# Shaping a minibinder against ribosome-binding factor A

A phenylalanine at the end of a strand marks this site on bacterial ribosome-binding factor A, where a sheet lies between helices. The binder is an 87-residue helical miniprotein.

Target: MDSNRQQKINRLIQKELSELFLLETKKTHGVIVSVTGVRVTPDLSLAHAYLSIFPSEKAADLLKNINDNVKSIRYDLGKRIAKQLRIIPDLRFHLDDSLDYIENIDRLLKND

Starting binder: MSKKKRELKNIFKKLRKIAKGKGKLGKEFIRHAAKILQMALDLDDDDDDDDIKKLLFDQLIESTEIYREETKPDKDLDKLLEKMIKQ

Computed backbone of the complex, before any changes:
Amino acid sequence: MDSNRQQKINRLIQKELSELFLLETKKTHGVIVSVTGVRVTPDLSLAHAYLSIFPSEKAADLLKNINDNVKSIRYDLGKRIAKQLRIIPDLRFHLDDSLDYIENIDRLLKND
Amino acid sequence: MSKKKRELKNIFKKLRKIAKGKGKLGKEFIRHAAKILQMALDLDDDDDDDDIKKLLFDQLIESTEIYREETKPDKDLDKLLEKMIKQ
Repeated sequence: MDSNRQQKINRLIQKELSELFLLETKKTHGVIVSVTGVRVTPDLSLAHAYLSIFPSEKAADLLKNINDNVKSIRYDLGKRIAKQLRIIPDLRFHLDDSLDYIENIDRLLKND
Repeated sequence: MSKKKRELKNIFKKLRKIAKGKGKLGKEFIRHAAKILQMALDLDDDDDDDDIKKLLFDQLIESTEIYREETKPDKDLDKLLEKMIKQ
């Protein structure tokens, strides 16, 4: 279980990465990147960010580009959160392959 | 349940109906939209982070615009997207 501090940092990084990716994908047209989750390590040195990319045909190339540019993305993230965190964690990006979202949403919608 | 969560649920239902039977891209679009909706539903109603809610709604709009540009013209989709942009 993540500590209260880790959970707060997870939400902050998720929000700020989401804004960065939304701005960048508007420039490139035709693709959207959603940050579906962030988990920072207990020592706060590393954050794992999970991405959903639409359309999926663009996912492999975009994920490669994101991983090739991790240092630049971390620099931009640091500019946005420098006043809130003294140390900016390293980043690792992963594709969110979860298949359960539609079934979960269907249950929530029908049970109401 | 908040009014915004109910509105997002209603929007998703309409998007799913519009994209039903539209092949692989339609299935992928609805899968992505479902992830966005799930993230919005996971937010605590007492959470003061309205910026995250707005961000998720903007992501849904952008995803829908991408889908529209890649499919045949659809009046129901155009109407829904206009409503989403206006709020």

All structures are predicted, and each effect comes from comparing computed interfaces rather than from measurement. Changed residues belong to the binder, and the partners they touch belong to the target.

## Round 1

Problem: Gln59, on the binder's third helix, hydrogen-bonds to Ser34 in the target's sheet. What does Gln59 to Glu do?

Solution: It yields a better predicted binder and is carried forward. Glu59 keeps the bond, and binder His32 now also packs against Ser34. A carboxylate may accept the serine's hydrogen bond more strongly than an amide.

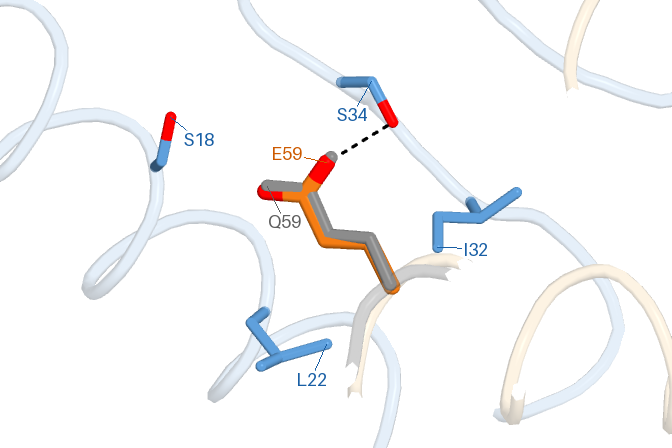
Gln59 to Glu, with the old side chain gray, the new one orange, and target Ser18, Leu22, Ile32 and Ser34 blue. Only one of the repeated predictions is pictured each time, with dashes for its possible hydrogen bonds; some don't hold up in repeat predictions, and the text doesn't count them.

## Round 2

Problem: Arg31 touches Leu99, His32 hydrogen-bonds to Ser34 and Ser52, and Glu62 lies against Leu22, Thr25 and Lys26. How do Arg31 to Trp, His32 to Arg and Glu62 to Gln fare?

Solution: They come out far behind in the prediction and are discarded. Trp31 meets Tyr101 and Ile102, Gln62 bonds to Thr25, and Arg32 retains both serine bonds. Binder Lys35 loses Ser52, so arginine may crowd the sheet, though its effect is not isolated.

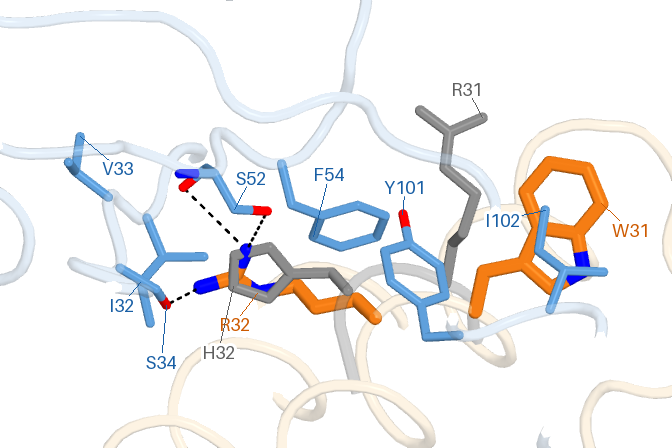
His32 to Arg and Arg31 to Trp, with target Ser34, Ser52, Phe54 and Tyr101.

## Round 3

Problem: Lys9, on the first helix, touches Leu109 and forms a salt bridge with Asp112. What follows from Lys9 to Ala?

Solution: The change is predicted to be harmless but is not kept. Ala9 still touches Leu109, suggesting the bridge is dispensable.

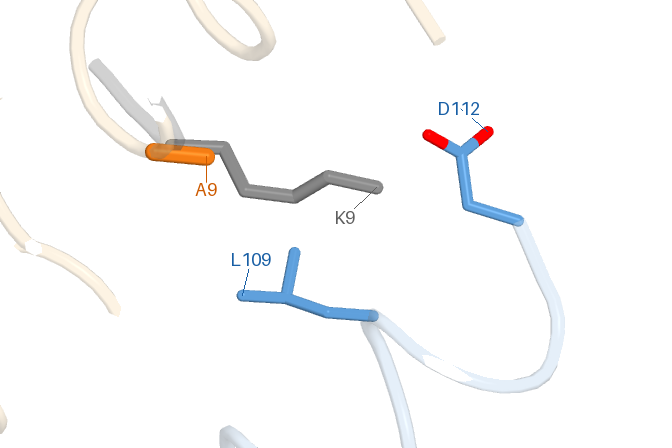
Lys9 to Ala, beside target Leu109 and Asp112.

## Round 4

Problem: Glu59 hydrogen-bonds to Ser34. What about Glu59 to Ser?

Solution: This is predicted to diminish binding greatly, so Glu59 stays. Ser59 only grazes Leu22, Ile32 and Ser34, and is probably too short to make the bond.

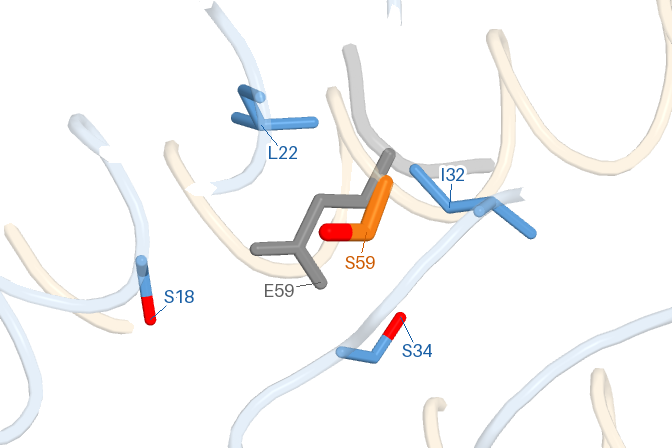
Glu59 to Ser, near target Leu22, Ile32 and Ser34.

## Round 5

Problem: Lys9 pairs with Asp112, Met39 rests on Thr36, and Ser63 skims Ile32 and Phe54. What happens with Lys9 to Leu, Met39 to Ile and Ser63 to Tyr?

Solution: This far poorer predicted binder is dropped. It cannot be placed reliably, so contacts offer no explanation. Tyrosine might be too bulky for position 63.

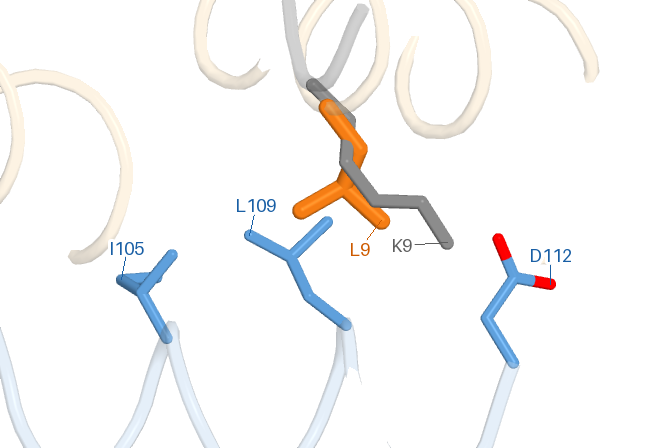
Lys9 to Leu, with target Ile105, Leu109 and Asp112.

## Round 6

Problem: Phe29 touches Phe54, Leu41 touches Leu108, and Ile66 nestles among Gly30, Val31, Ile32, Phe54 and Pro55. How do Phe29 to Val, Leu41 to Val and Ile66 to Lys perform?

Solution: The set is computed to be highly unfavorable and is rejected. No dependable binding arrangement emerges. Shrinking two hydrophobic side chains and putting charge on a greasy patch could each contribute.

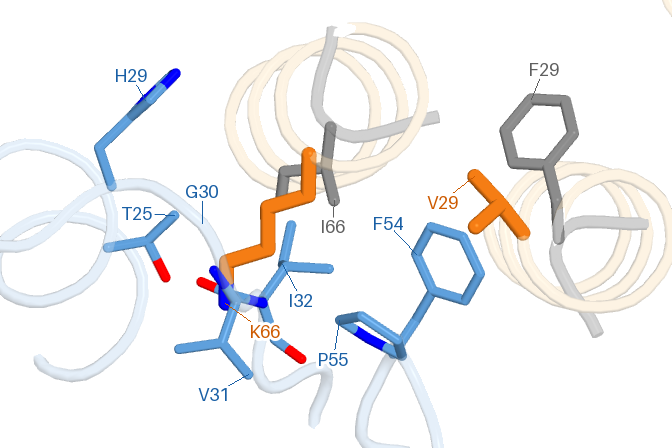
Ile66 to Lys and Phe29 to Val, overlaid on the earlier design's pose, with target Ile32, Phe54 and Pro55.

## Round 7

Problem: On the second helix, Ala34 touches Tyr101 and Ile102, Lys35 hydrogen-bonds to Ser52 and the Asp96 backbone, and Ile36 brushes Ser34. What comes of Ala34 to Ile, Lys35 to Phe and Ile36 to Gln?

Solution: They are predicted to be very harmful and are not kept. Ile34 meets Ile105, Gln36 grazes Ile32, and Phe35 touches Thr36 and Tyr101. Losing lysine's hydrogen bonds is one plausible cause.

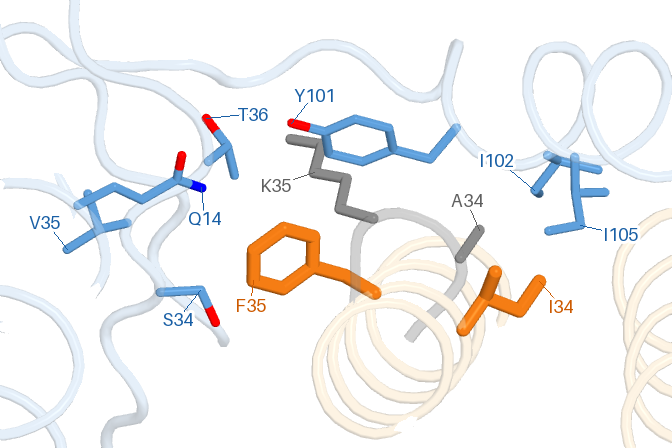
Lys35 to Phe and Ala34 to Ile, with target Thr36, Tyr101, Ile102 and Ile105.

## Round 8

Problem: Phe29 and Ile66 both contact Phe54, while Ile52 lies against Arg11 and Lys15. What do Phe29 to Ser, Ile52 to His and Ile66 to Val do?

Solution: In the prediction they fall far behind the best design so far, which stands. Ser29 and Val66 still reach Phe54, but Val66 loses Val31 and Ile32; His52 meets Gln14 and Lys15. Thinner packing around Phe54 may be responsible.

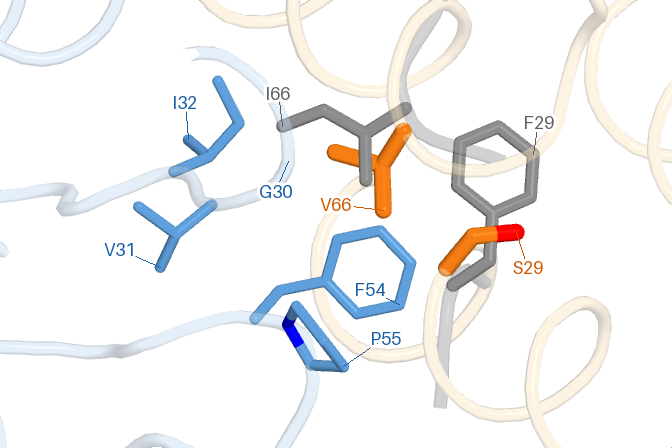
Ile66 to Val and Phe29 to Ser, with target Val31, Ile32 and Phe54.

## Round 9

Problem: Met39, on the second helix, rests on Thr36. How does Met39 to Gln compare?

Solution: Predicted binding is about level, and Met39 stays. Gln39 keeps Thr36 and adds hydrogen bonds to Gln14 and the Val35 backbone, which may merely replace bonds to water.

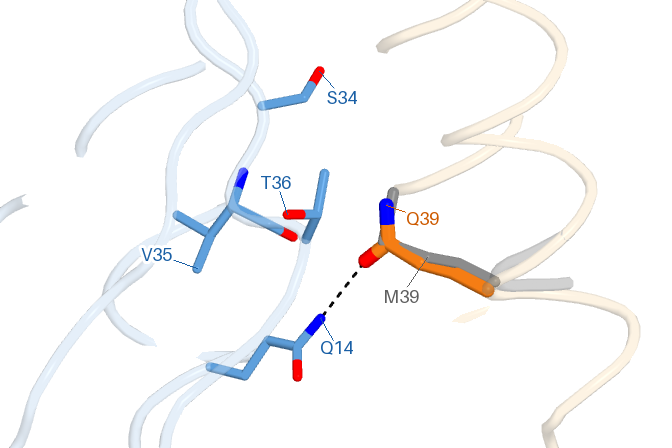
Met39 to Gln, near target Gln14, Val35 and Thr36.

## Round 10

Problem: Glu28 hydrogen-bonds to Ser56, Asp58 skims Leu22 and Lys26, and Glu59 bonds to Ser34. What results from Glu28 to Asp, Asp58 to Glu and Glu59 to Leu?

Solution: The combination is computed to be unfavorable and is set aside. Asp28 keeps its bonds and Glu58 gains a salt bridge with Lys26, but Leu59 trades Ser34 for Leu22. That lost bond is the likeliest cost, echoing round 4.

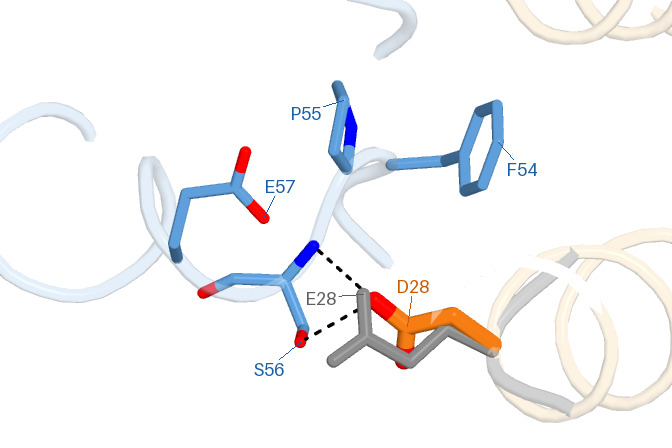
Glu28 to Asp, beside target Phe54 and Ser56.

## Round 11

Problem: Lys9 pairs with Asp112, Glu28 bonds to the side chain and backbone of Ser56, and Met39 touches Thr36. What about Lys9 to Trp, Glu28 to Leu and Met39 to Ile?

Solution: The variant is a poorer predicted binder and is dropped. Trp9 covers Leu108 and Leu109, and Ile39 keeps Thr36. Leu28 cannot hydrogen-bond to Ser56, which may explain part of the decline.

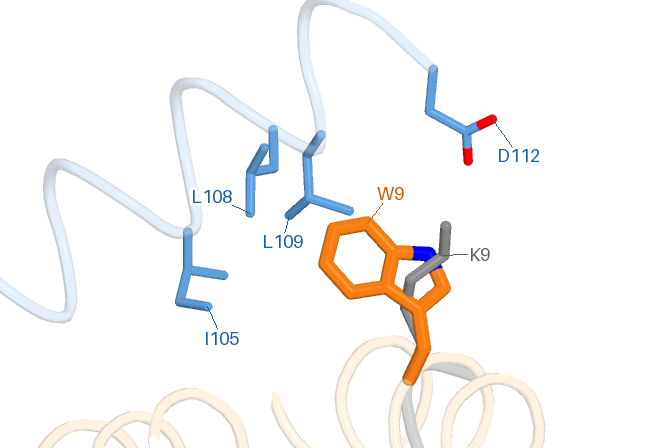
Lys9 to Trp, with target Leu108, Leu109 and Asp112.

## Round 12

Problem: Arg31, on the second helix, leans on Leu99. What does Arg31 to Leu do?

Solution: It is computed to be roughly neutral and is not adopted. Leu31 touches Tyr101 instead, apparently exchanging one modest contact for another.

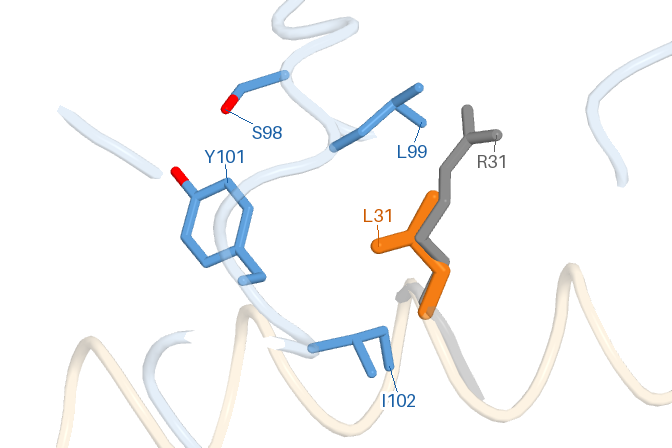
Arg31 to Leu, near target Leu99, Tyr101 and Ile102.

## Round 13

Problem: On the third helix, Ile52 touches Arg11 and Lys15, Leu55 touches Ser18, Glu19 and Leu22, and Ser63 skims Ile32 and Phe54. How do Ile52 to Phe, Leu55 to Ile and Ser63 to Ala fare?

Solution: Together they are predicted to boost binding, and all are carried forward. Phe52 adds Gln14 to its partners, Ile55 releases Leu22, and Ala63 remains in faint contact. Binder Lys35 gains a salt bridge with Asp96. The ring may cover the target helix's long side chains better, and alanine favors helices, but the credit cannot be divided.

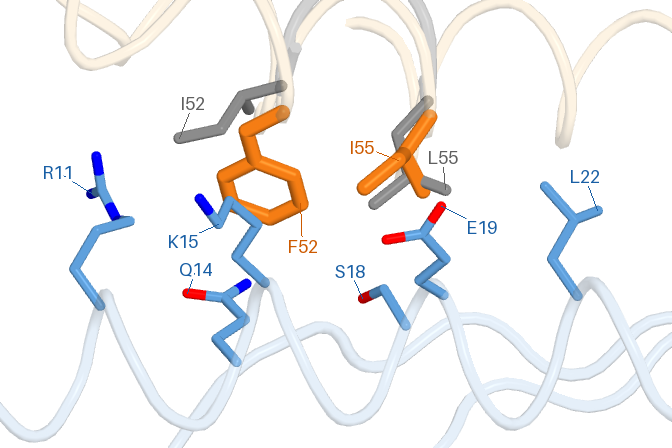
Leu55 to Ile and Ile52 to Phe, with target Arg11, Gln14, Lys15, Ser18 and Glu19.

## Round 14

Problem: Leu43, in a loop, touches Arg11; Phe52 spans Arg11, Gln14 and Lys15; Asp58 brushes Leu22 and Lys26. What follows from Leu43 to Phe, Phe52 to Asn and Asp58 to Gly?

Solution: They come out behind in the prediction and are discarded. Phe43 finds no lasting partner, Asn52 keeps only Lys15, and Gly58 grazes Leu22. Lost packing probably matters, and glycine may loosen the helix.

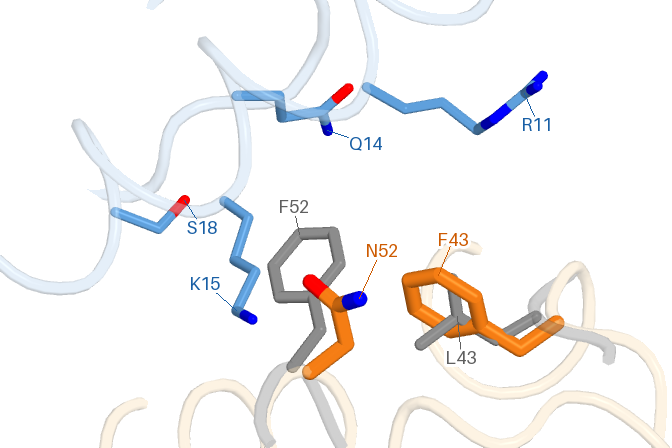
Phe52 to Asn and Leu43 to Phe, with target Arg11, Gln14 and Lys15.

## Round 15

Problem: Phe12, on the first helix, sits against Ile105 and Leu109. What happens with Phe12 to Tyr?

Solution: Predicted binding hardly moves, and Phe12 stays. Tyr12 touches the same pair, so the shared ring seems to do the work.

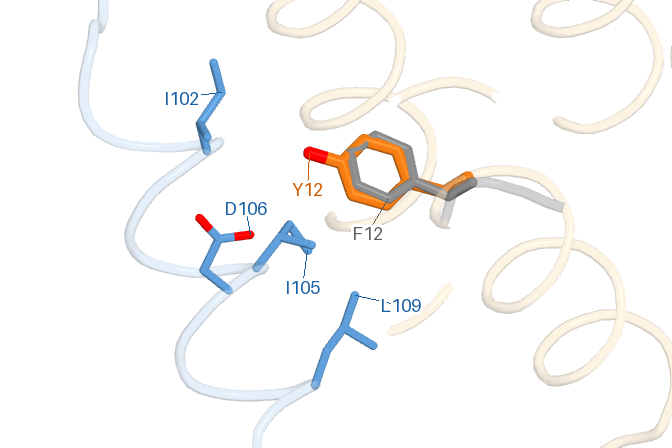
Phe12 to Tyr, beside target Ile105 and Leu109.

## Round 16

Problem: Met1 and Lys24 have no consistent target partner, while Phe29 meets Phe54. What comes of Met1 to Asn, Lys24 to Ser and Phe29 to Ile?

Solution: The result is a much poorer predicted binder and is rejected. Asn1 and Ser24 remain unengaged, and Ile29 still touches Phe54. Losing ring-against-ring packing is the likeliest cause, although Phe29 is never changed alone.

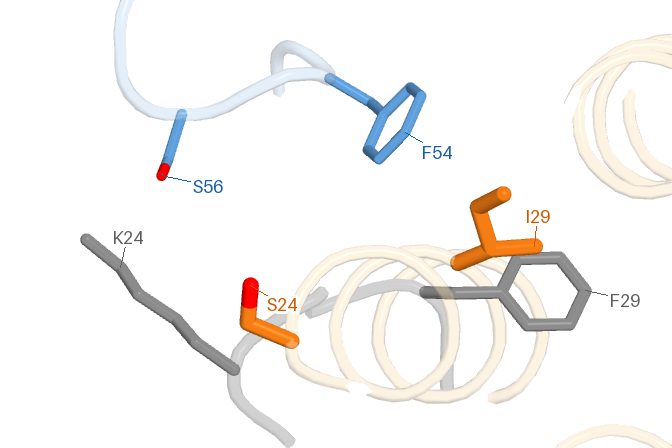
Phe29 to Ile and Lys24 to Ser, with target Phe54 and Ser56.

## What the target wants

The overall best design carries Gln59 to Glu, Ile52 to Phe, Leu55 to Ile and Ser63 to Ala. It is a far better predicted binder than the start, with a confidently modelled interface.

Final binder: MSKKKRELKNIFKKLRKIAKGKGKLGKEFIRHAAKILQMALDLDDDDDDDDFKKILFDELIEATEIYREETKPDKDLDKLLEKMIKQ

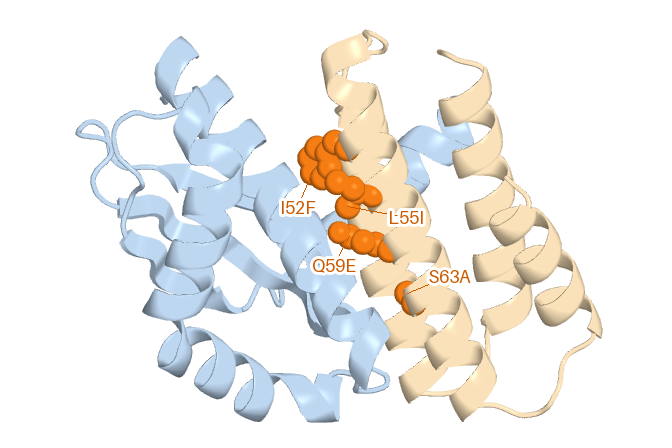
The final complex, with the target pale blue, the binder pale orange, and side chains that differ from the start as orange spheres.

The predictions favor hydrophobic cover for the target's Phe54, from an aromatic ring at binder position 29 and isoleucine at 66. On and beside the sheet they favor polar side chains that reach their partners: Glu59 to Ser34, His32 to Ser34 and Ser52, Lys35 to Ser52 and Asp96, and an acid at 28 to Ser56. They also favor binder Phe52 along the target's first helix, together with Ile55 and a small residue at 63. Of these preferences, only the one at 59 rests on single changes.

Binder positions 9, 12, 31 and 39 each tolerate the single replacement tried, without predicted gain. The predictions argue against a short or nonpolar residue at 59 and, less directly, against trimming the packing around target Phe54 or trading the central hydrogen bonds for hydrophobic bulk.